Researcher: This site poses a mixed chemical problem: a binder must cover methionine, leucine and tyrosine side chains on a helix while accommodating the lysines around them. The target is an HTH LytTR-type domain-containing protein from Butyrivibrio, possibly just one domain of it.

Target sequence: MDSRIFSKQHGGGVALLRQSEIVYLQVDDKYINIYTDTNKYYVRSSLNECMRKLEKNFVRISRNVVVNFDNAVCVQDGEVIVNNGDKLSVSRRRWKEVKMAYMVYLNEK

Starting minibinder: MKGEIQVRYLLRFNPQLRREAQKVLRRAGLSEEEAADSNMAVDITPVGDTTISVRLSLTYGGRVYSETFRMSDRDFLRFLARRRAR

Modelled complex:
């Protein structure tokens, strides 16, 4: 089942996003930016609140970033590389646990 | 991490994992061909910033055969990624 969340688009309007389309979420002041392959959306919320609505394949990699492991290409050198080529830094304190989480993810798929 | 990995992949995608899996098979008295479609249990724990402890185990004939070794976490991630991509 592909759960959905509400967000807003640039230029206004409300979008209902499938979680599978989301590549990563990033804190921007009082908003959370939500990136897909093609678009950027946002919601006025906290990362913790967003995490409660997200499936288990979304993993927090730093204070400000949550990544969808379904859209990760590799995890190396302190970074997660996602399918659009973006490189997302993993905080030093989380690096070991993020690597372990990705091992679990890959072994289950 | 605890899970299972098919022996055919352990023998194929990483030389260290191949060597250690071969040790387990020799202890169990199994050829690679006999065991290829079987699974080994894998238990991964971190032991340093870039190093994991890996235990491979096979249950055969009511006995458990195992090897424990250390390897690079990067190498294990690459192995898992290659297995998935095949």
């Amino acid at each position: 089942m592909d759960s959905r969340i509400f967000s807003k688009q640039h230029g206004g309007g409300v979008a209902l996003l499938r979680q599978s389309e989301i590549v990563y979420l990033q804190v921007d002041d009082k908003y959370i930016n939500i990136y897909t392959d093609t678009n950027k959306y946002y919601v006025r919320s906290s990362l913790n609140e967003c995490m409660r609505k997200l499936e288990k394949n979304f993993v927090r990699i730093s204070r400000n970033v949550v990544v969808n492991f379904d859209n990760a290409v590799c995890v190396q050198d302190g970074e997660v590389i996602v399918n659009n080529g973006d490189k997302l830094s993993v905080s030093r304190r989380r690096w070991k646990e993020v690597k372990m989480a990705y091992m679990v993810y890959l072994n289950e798929k | 991490m605890k899970g299972e990995i098919q022996v055919r992949y352990l023998l194929r995608f990483n030389p260290q994992l191949r060597r250690e899996a071969q040790k387990v098979l020799r202890r169990a008295g199994l050829s690679e061909e006999e065991a290829a479609d079987s699974n080994m249990a894998v238990d991964i724990t971190p032991v340093g910033d870039t190093t994991i402890s890996v235990r491979l185990s096979l249950t055969y004939g009511g006995r458990v055969y195992s090897e424990t070794f250390r390897m690079s976490d990067r190498d294990f991630l690459r192995f898992l990624a290659r297995r998935r991509a095949r």

How do they meet?

Modeller: Every structure and binding outcome here is computed, not measured. The binder has 86 residues, so higher numbers always belong to the target, and I identify its lower-numbered residues explicitly. The binder's fourth helix lays F76, L77 and L80 around target M103. From the strands, M1 and I52 also reach M103, and I44 meets M100. Binder D49, D73 and R74 form salt bridges with target K96, K99 and D77, respectively. Each variant is compared with its parent, the best design so far.

Researcher: What does P46F do?

Modeller: It is predicted to stabilize the complex greatly, and this variant becomes the parent. Proline in the second strand only grazes K96 and M100, whereas phenylalanine rests against both and against K99. The ring probably suits the methionine and the lysines' hydrocarbon stems. Binder E4 also gains a backbone hydrogen bond to N107.

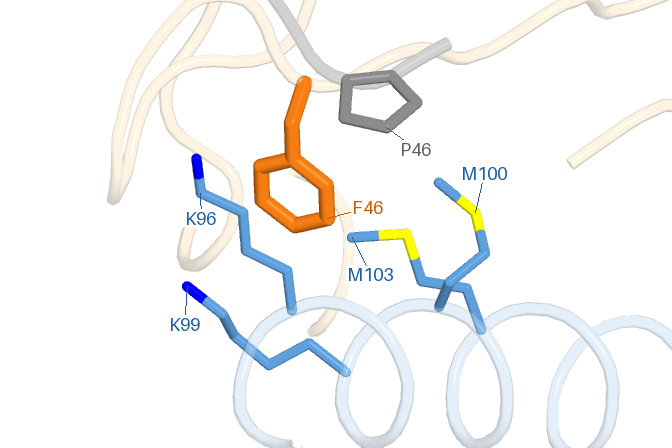
P46F beside target K96, K99, M100 and M103, with the old side chain gray, the new one orange and target residues blue. Throughout, dashed lines are the polar contacts of just the one model drawn; the text counts only contacts that most of the models share.

Researcher: And F46Q+R74H?

Modeller: The modelled interface deteriorates sharply. Glutamine keeps K96 but loses K99 and M100. In the fourth helix, histidine gives up the salt bridge to target D77 and only brushes target Q76. The E4 hydrogen bond goes too. Either change could account for much of the damage.

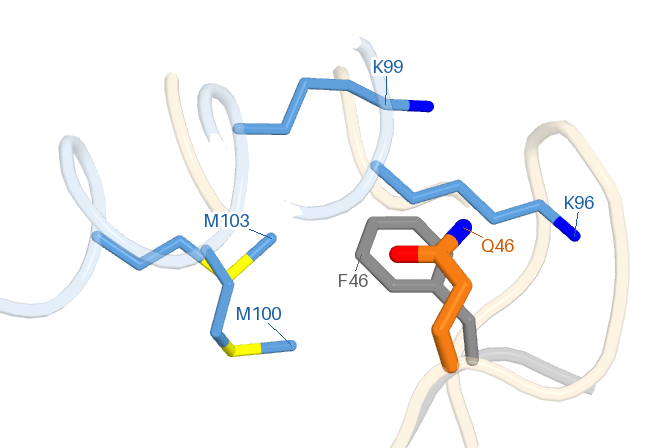
F46Q with target K96, K99, M100 and M103.

Researcher: What about L80M+R84Y?

Modeller: That is a far poorer predicted binder. On the fourth helix, methionine retains L106 and N107 but leaves M103, while tyrosine trades Y105 and L106 for K109. Binder I52 also loses M103, and E4 and R83 lose contacts with N107, suggesting a wider disturbance of the fit.

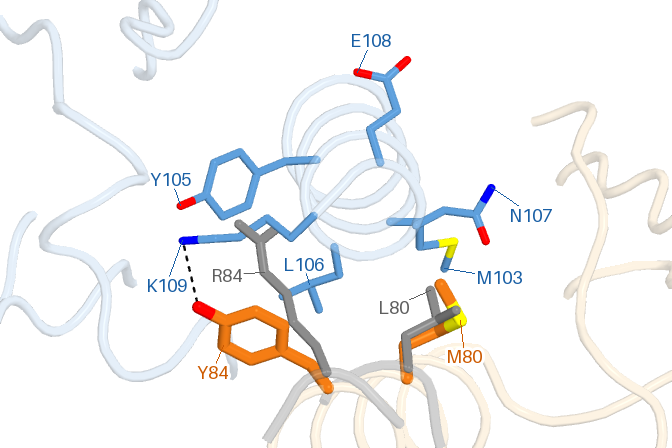
L80M+R84Y with target M103, Y105, L106, N107 and K109.

Researcher: How does Y9D+R83K fare?

Modeller: The modelled interface improves, and both changes carry forward. The contacts do not explain why. Position 9, in the first helix, has no lasting target contact either way. K83, in the fourth, keeps a hydrogen bond to N107 but drops arginine's packing there and its bonds to the backbone of L106 and N107. Extra negative charge might suit this lysine-rich site, but neither change is isolated.

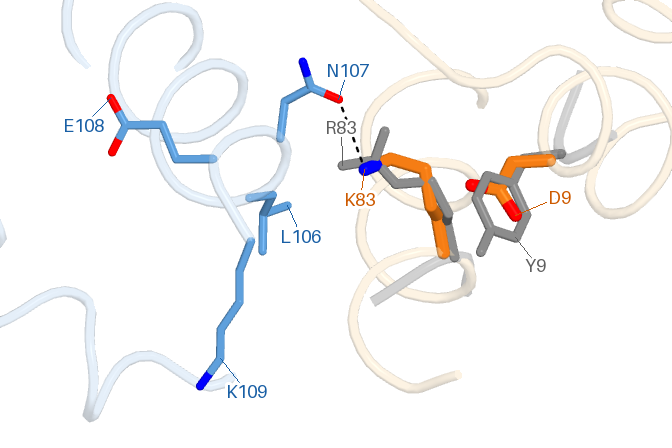
Y9D+R83K with target L106, N107, E108 and K109.

Researcher: What happens with D49Y+L77Y?

Modeller: The pair is predicted to destabilize the complex. In the loop, Y49 exchanges the K96 salt bridge for packing and a hydrogen bond with W95. Y77 extends beyond M103 to K99 and Y102, bonding to the K99 backbone, and binder F46 gains M103. The added contacts may not repay the lost charge pair or the cost of fitting bulkier rings.

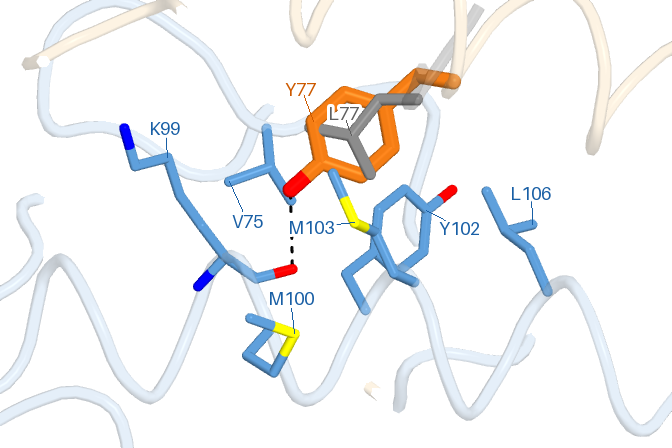
L77Y with target K99, M100, Y102, M103 and L106.

Researcher: And I44V+L77I+R84V?

Modeller: This is a better predicted binder and the new parent. In the second strand, V44 only skims M100 and M103, where isoleucine sat against M100, and binder M1 loses M100 as well. I77 keeps M103 and adds Y102. V84 retains L106 and K109, shedding arginine's packing and hydrogen bonds with Y105 along with its positive charge near K109. Better helix packing or less repulsion could contribute, but no single change can take the credit.

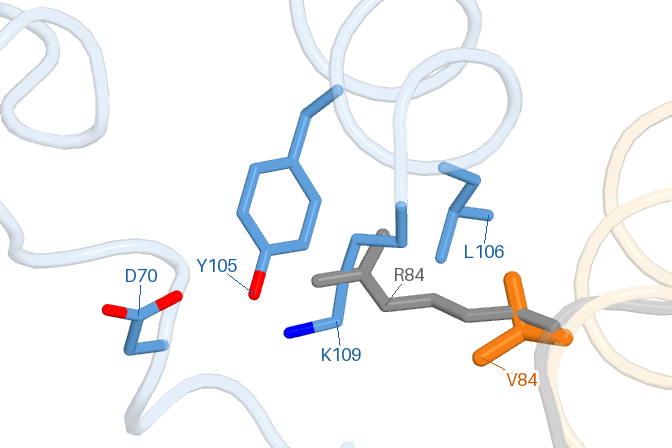
R84V with target D70, Y105, L106 and K109.

Researcher: What comes of I5S+T50G?

Modeller: It is predicted to destabilize the complex severely, leaving no reliable bound arrangement. In the parent, I5 merely brushes N107, and T50 brushes K99, so direct contacts explain little. Serine in the first strand and a flexible glycine in the loop may weaken the binder's own structure.

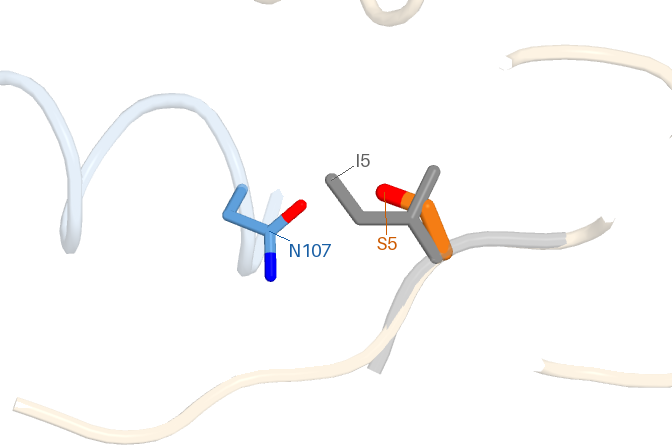
I5S laid onto the parent's pose, near target N107.

Researcher: What does F46N do?

Modeller: The modelled interface deteriorates. Asparagine touches K96 and hydrogen bonds to K99, but lacks the ring's packing against K99 and M100. Binder V44 gains M100, while D49 loses its packing and salt bridge with K96. As with glutamine, a polar amide seems a poor substitute for a broad nonpolar surface.

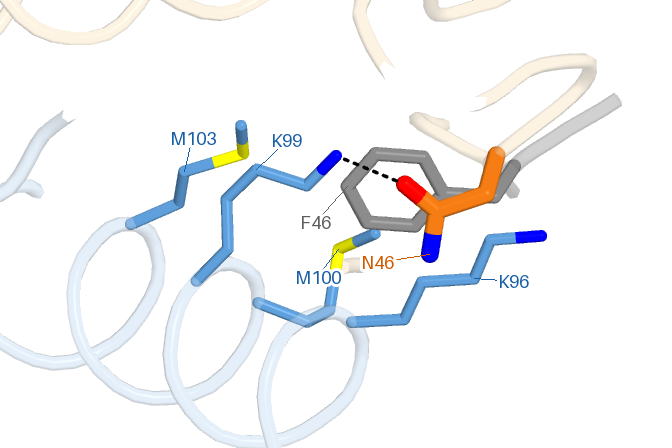
F46N with target K96, K99, M100 and M103.

Researcher: How about V44K?

Modeller: It makes a much poorer predicted binder, which cannot be placed with confidence. Valine lies at the edge of M100 and M103, so lysine plausibly forces a charge into greasy surroundings near the already positive K99.

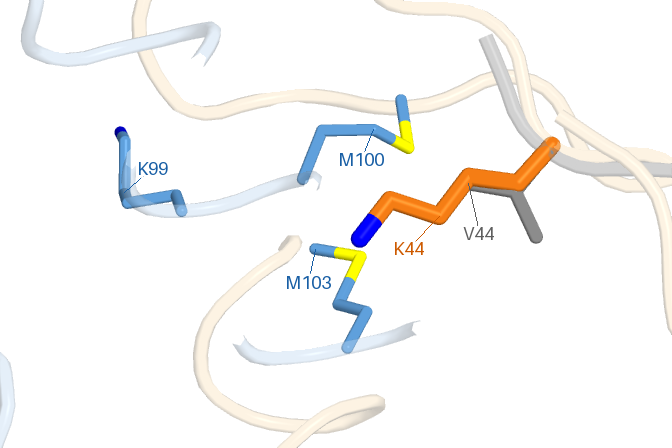
V44K laid onto the parent's pose, with target K99, M100 and M103.

Researcher: And G48Y?

Modeller: Predicted binding is essentially unchanged, so the parent stays. Glycine and tyrosine alike make only glancing contact with K96 from this loop, and the ring apparently finds nothing to cover.

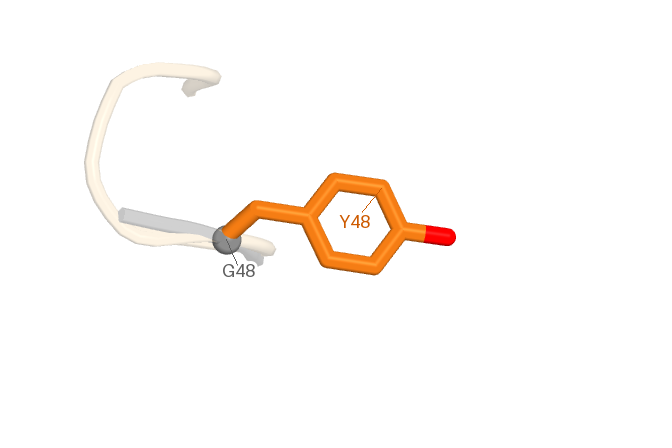
G48Y, with no target residue close enough to draw.

Researcher: What about Q22R+S38A+V84R?

Modeller: The modelled interface holds about level, and the changes are not kept. Positions 22, in the second helix, and 38, in a loop, make no consistent target contact before or after. R84 keeps L106, packs against Y105 instead of K109, and hydrogen bonds to Y105 and the E108 backbone. Binder M1 regains M100, while D49 loses packing with K96. Arginine's harmless return cautions against crediting valine alone for the earlier gain.

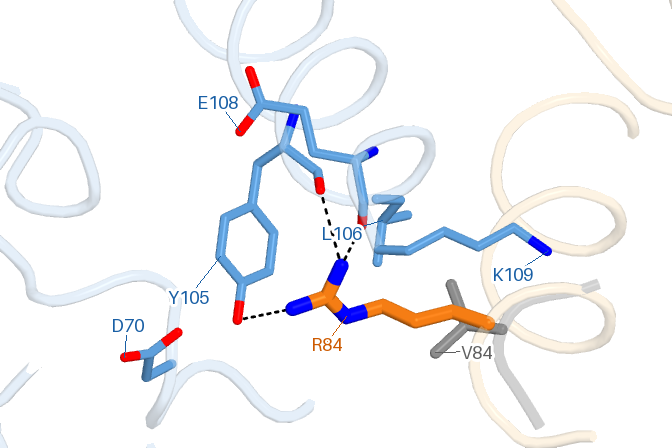
V84R with target D70, Y105, L106, E108 and K109.

Researcher: How does S66R fare?

Modeller: It is predicted to leave the complex about as stable, and the parent stands. Neither side chain engages the target steadily from this spot in the fourth strand.

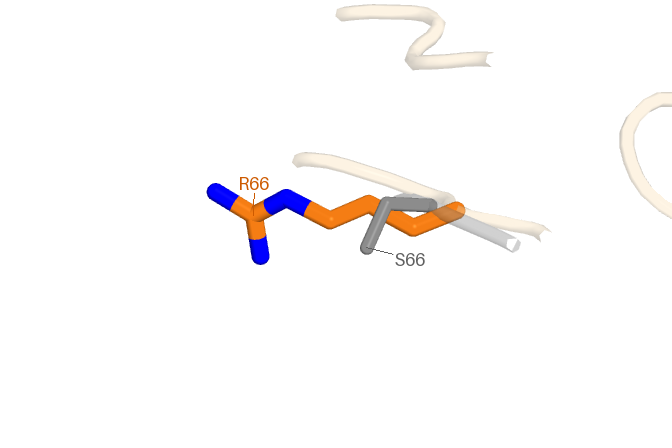
S66R, with no target residue near enough to show.

Researcher: And F76M+L80H+K83R?

Modeller: The modelled interface deteriorates badly with these fourth-helix changes. M76 still meets M103, and R83 swaps lysine's hydrogen bond for packing on N107 and bonds to the backbone of L106, N107 and K109. H80 keeps L106 and N107 but loses M103, just as methionine did there. That shared loss suggests leucine's fit matters, though neither variant isolates it.

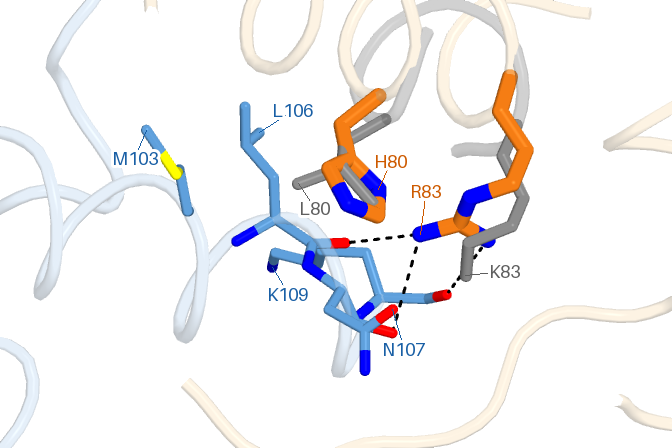
L80H+K83R with target M103, L106, N107 and K109.

Researcher: What happens with F46I+L80E?

Modeller: The result is a far poorer predicted binder with no trustworthy pose. Isoleucine may not span K96, K99 and M100 as the ring does, and glutamate would bring charge to where leucine covers M103 and L106.

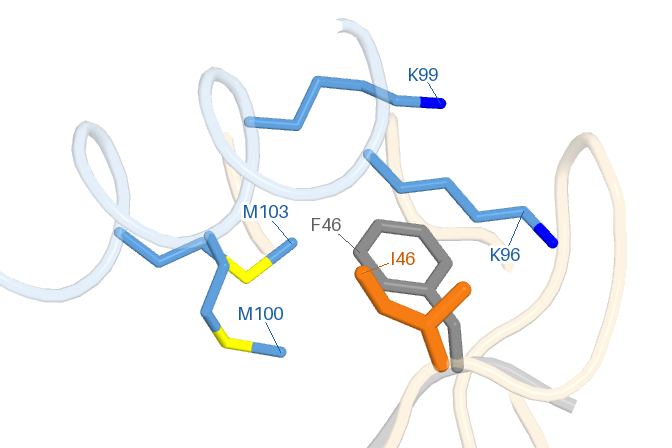
F46I laid onto the parent's pose, with target K96, K99, M100 and M103.

Researcher: What about D49W+T50W+K83Y?

Modeller: Together they are predicted to destabilize the complex greatly, and the new contacts are too uncertain to read. The changes remove the aspartate that pairs with K96 and the lysine that bonds to N107. Adjacent tryptophans may also crowd a loop where T50 only grazed K99.

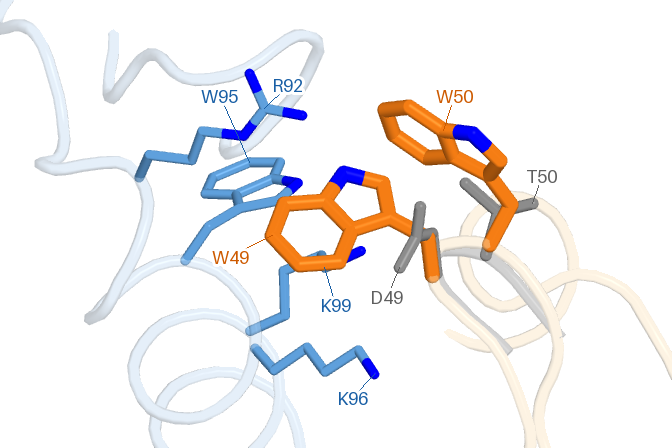
D49W+T50W with target R92, W95, K96 and K99.

Researcher: And I5R+L80N?

Modeller: This is a much poorer predicted binder, without a dependable placement. Asparagine would put a polar amide where leucine meets M103, L106 and N107. I5 hardly reaches N107, but arginine there might disturb the first strand, so the blame cannot be divided.

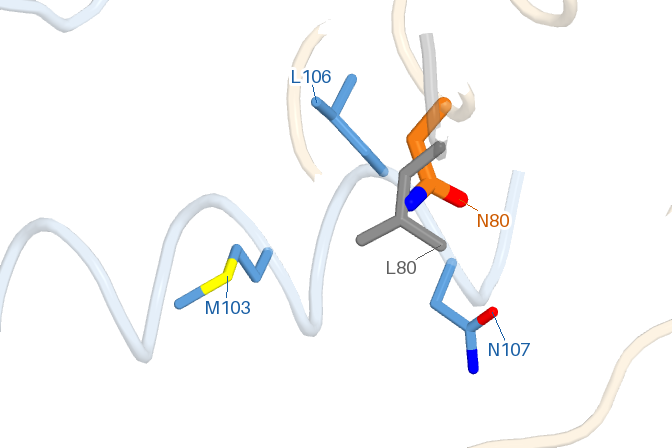
L80N with target M103, L106 and N107.

Researcher: Which design comes out best overall?

Modeller: The one carrying Y9D+I44V+P46F+L77I+R83K+R84V. It is a far better predicted binder than the start, with a confidently modelled interface.

Its sequence: MKGEIQVRDLLRFNPQLRREAQKVLRRAGLSEEEAADSNMAVDVTFVGDTTISVRLSLTYGGRVYSETFRMSDRDFIRFLARKVAR

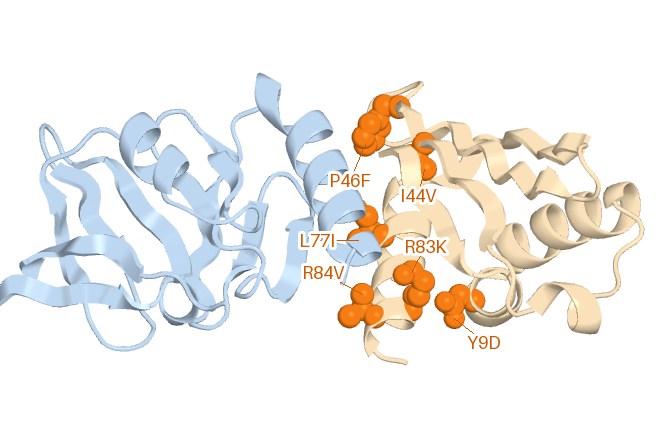
The whole final complex, with the target pale blue, the binder pale orange and side chains that differ from the start as orange spheres.

Researcher: So what does this target want from a binder?

Modeller: The predictions favor nonpolar cover along its helix. The clearest case is phenylalanine at binder position 46, across K96, K99 and M100. Binder M1, F76, I77 and L80 surround M103, with L80 also reaching L106 and N107. Every variant replacing that leucine fares far worse, although always alongside other changes.

Around this core, the favored design keeps polar partners: D49 for K96, D73 for K99, R74 for target D77, and hydrogen bonds from E4 and K83 to N107. Position 44 suits a modest nonpolar side chain, position 84 appears to accept valine or arginine, and positions 48 and 66 tolerate the larger residues tried.

The predictions argue against amides at 46 and lysine at 44 and, less directly, against polar residues at 5 or 80 and bulky aromatics in place of D49. They favor preserving the packing around M100 and M103 and the flanking salt bridges over collecting extra hydrogen bonds.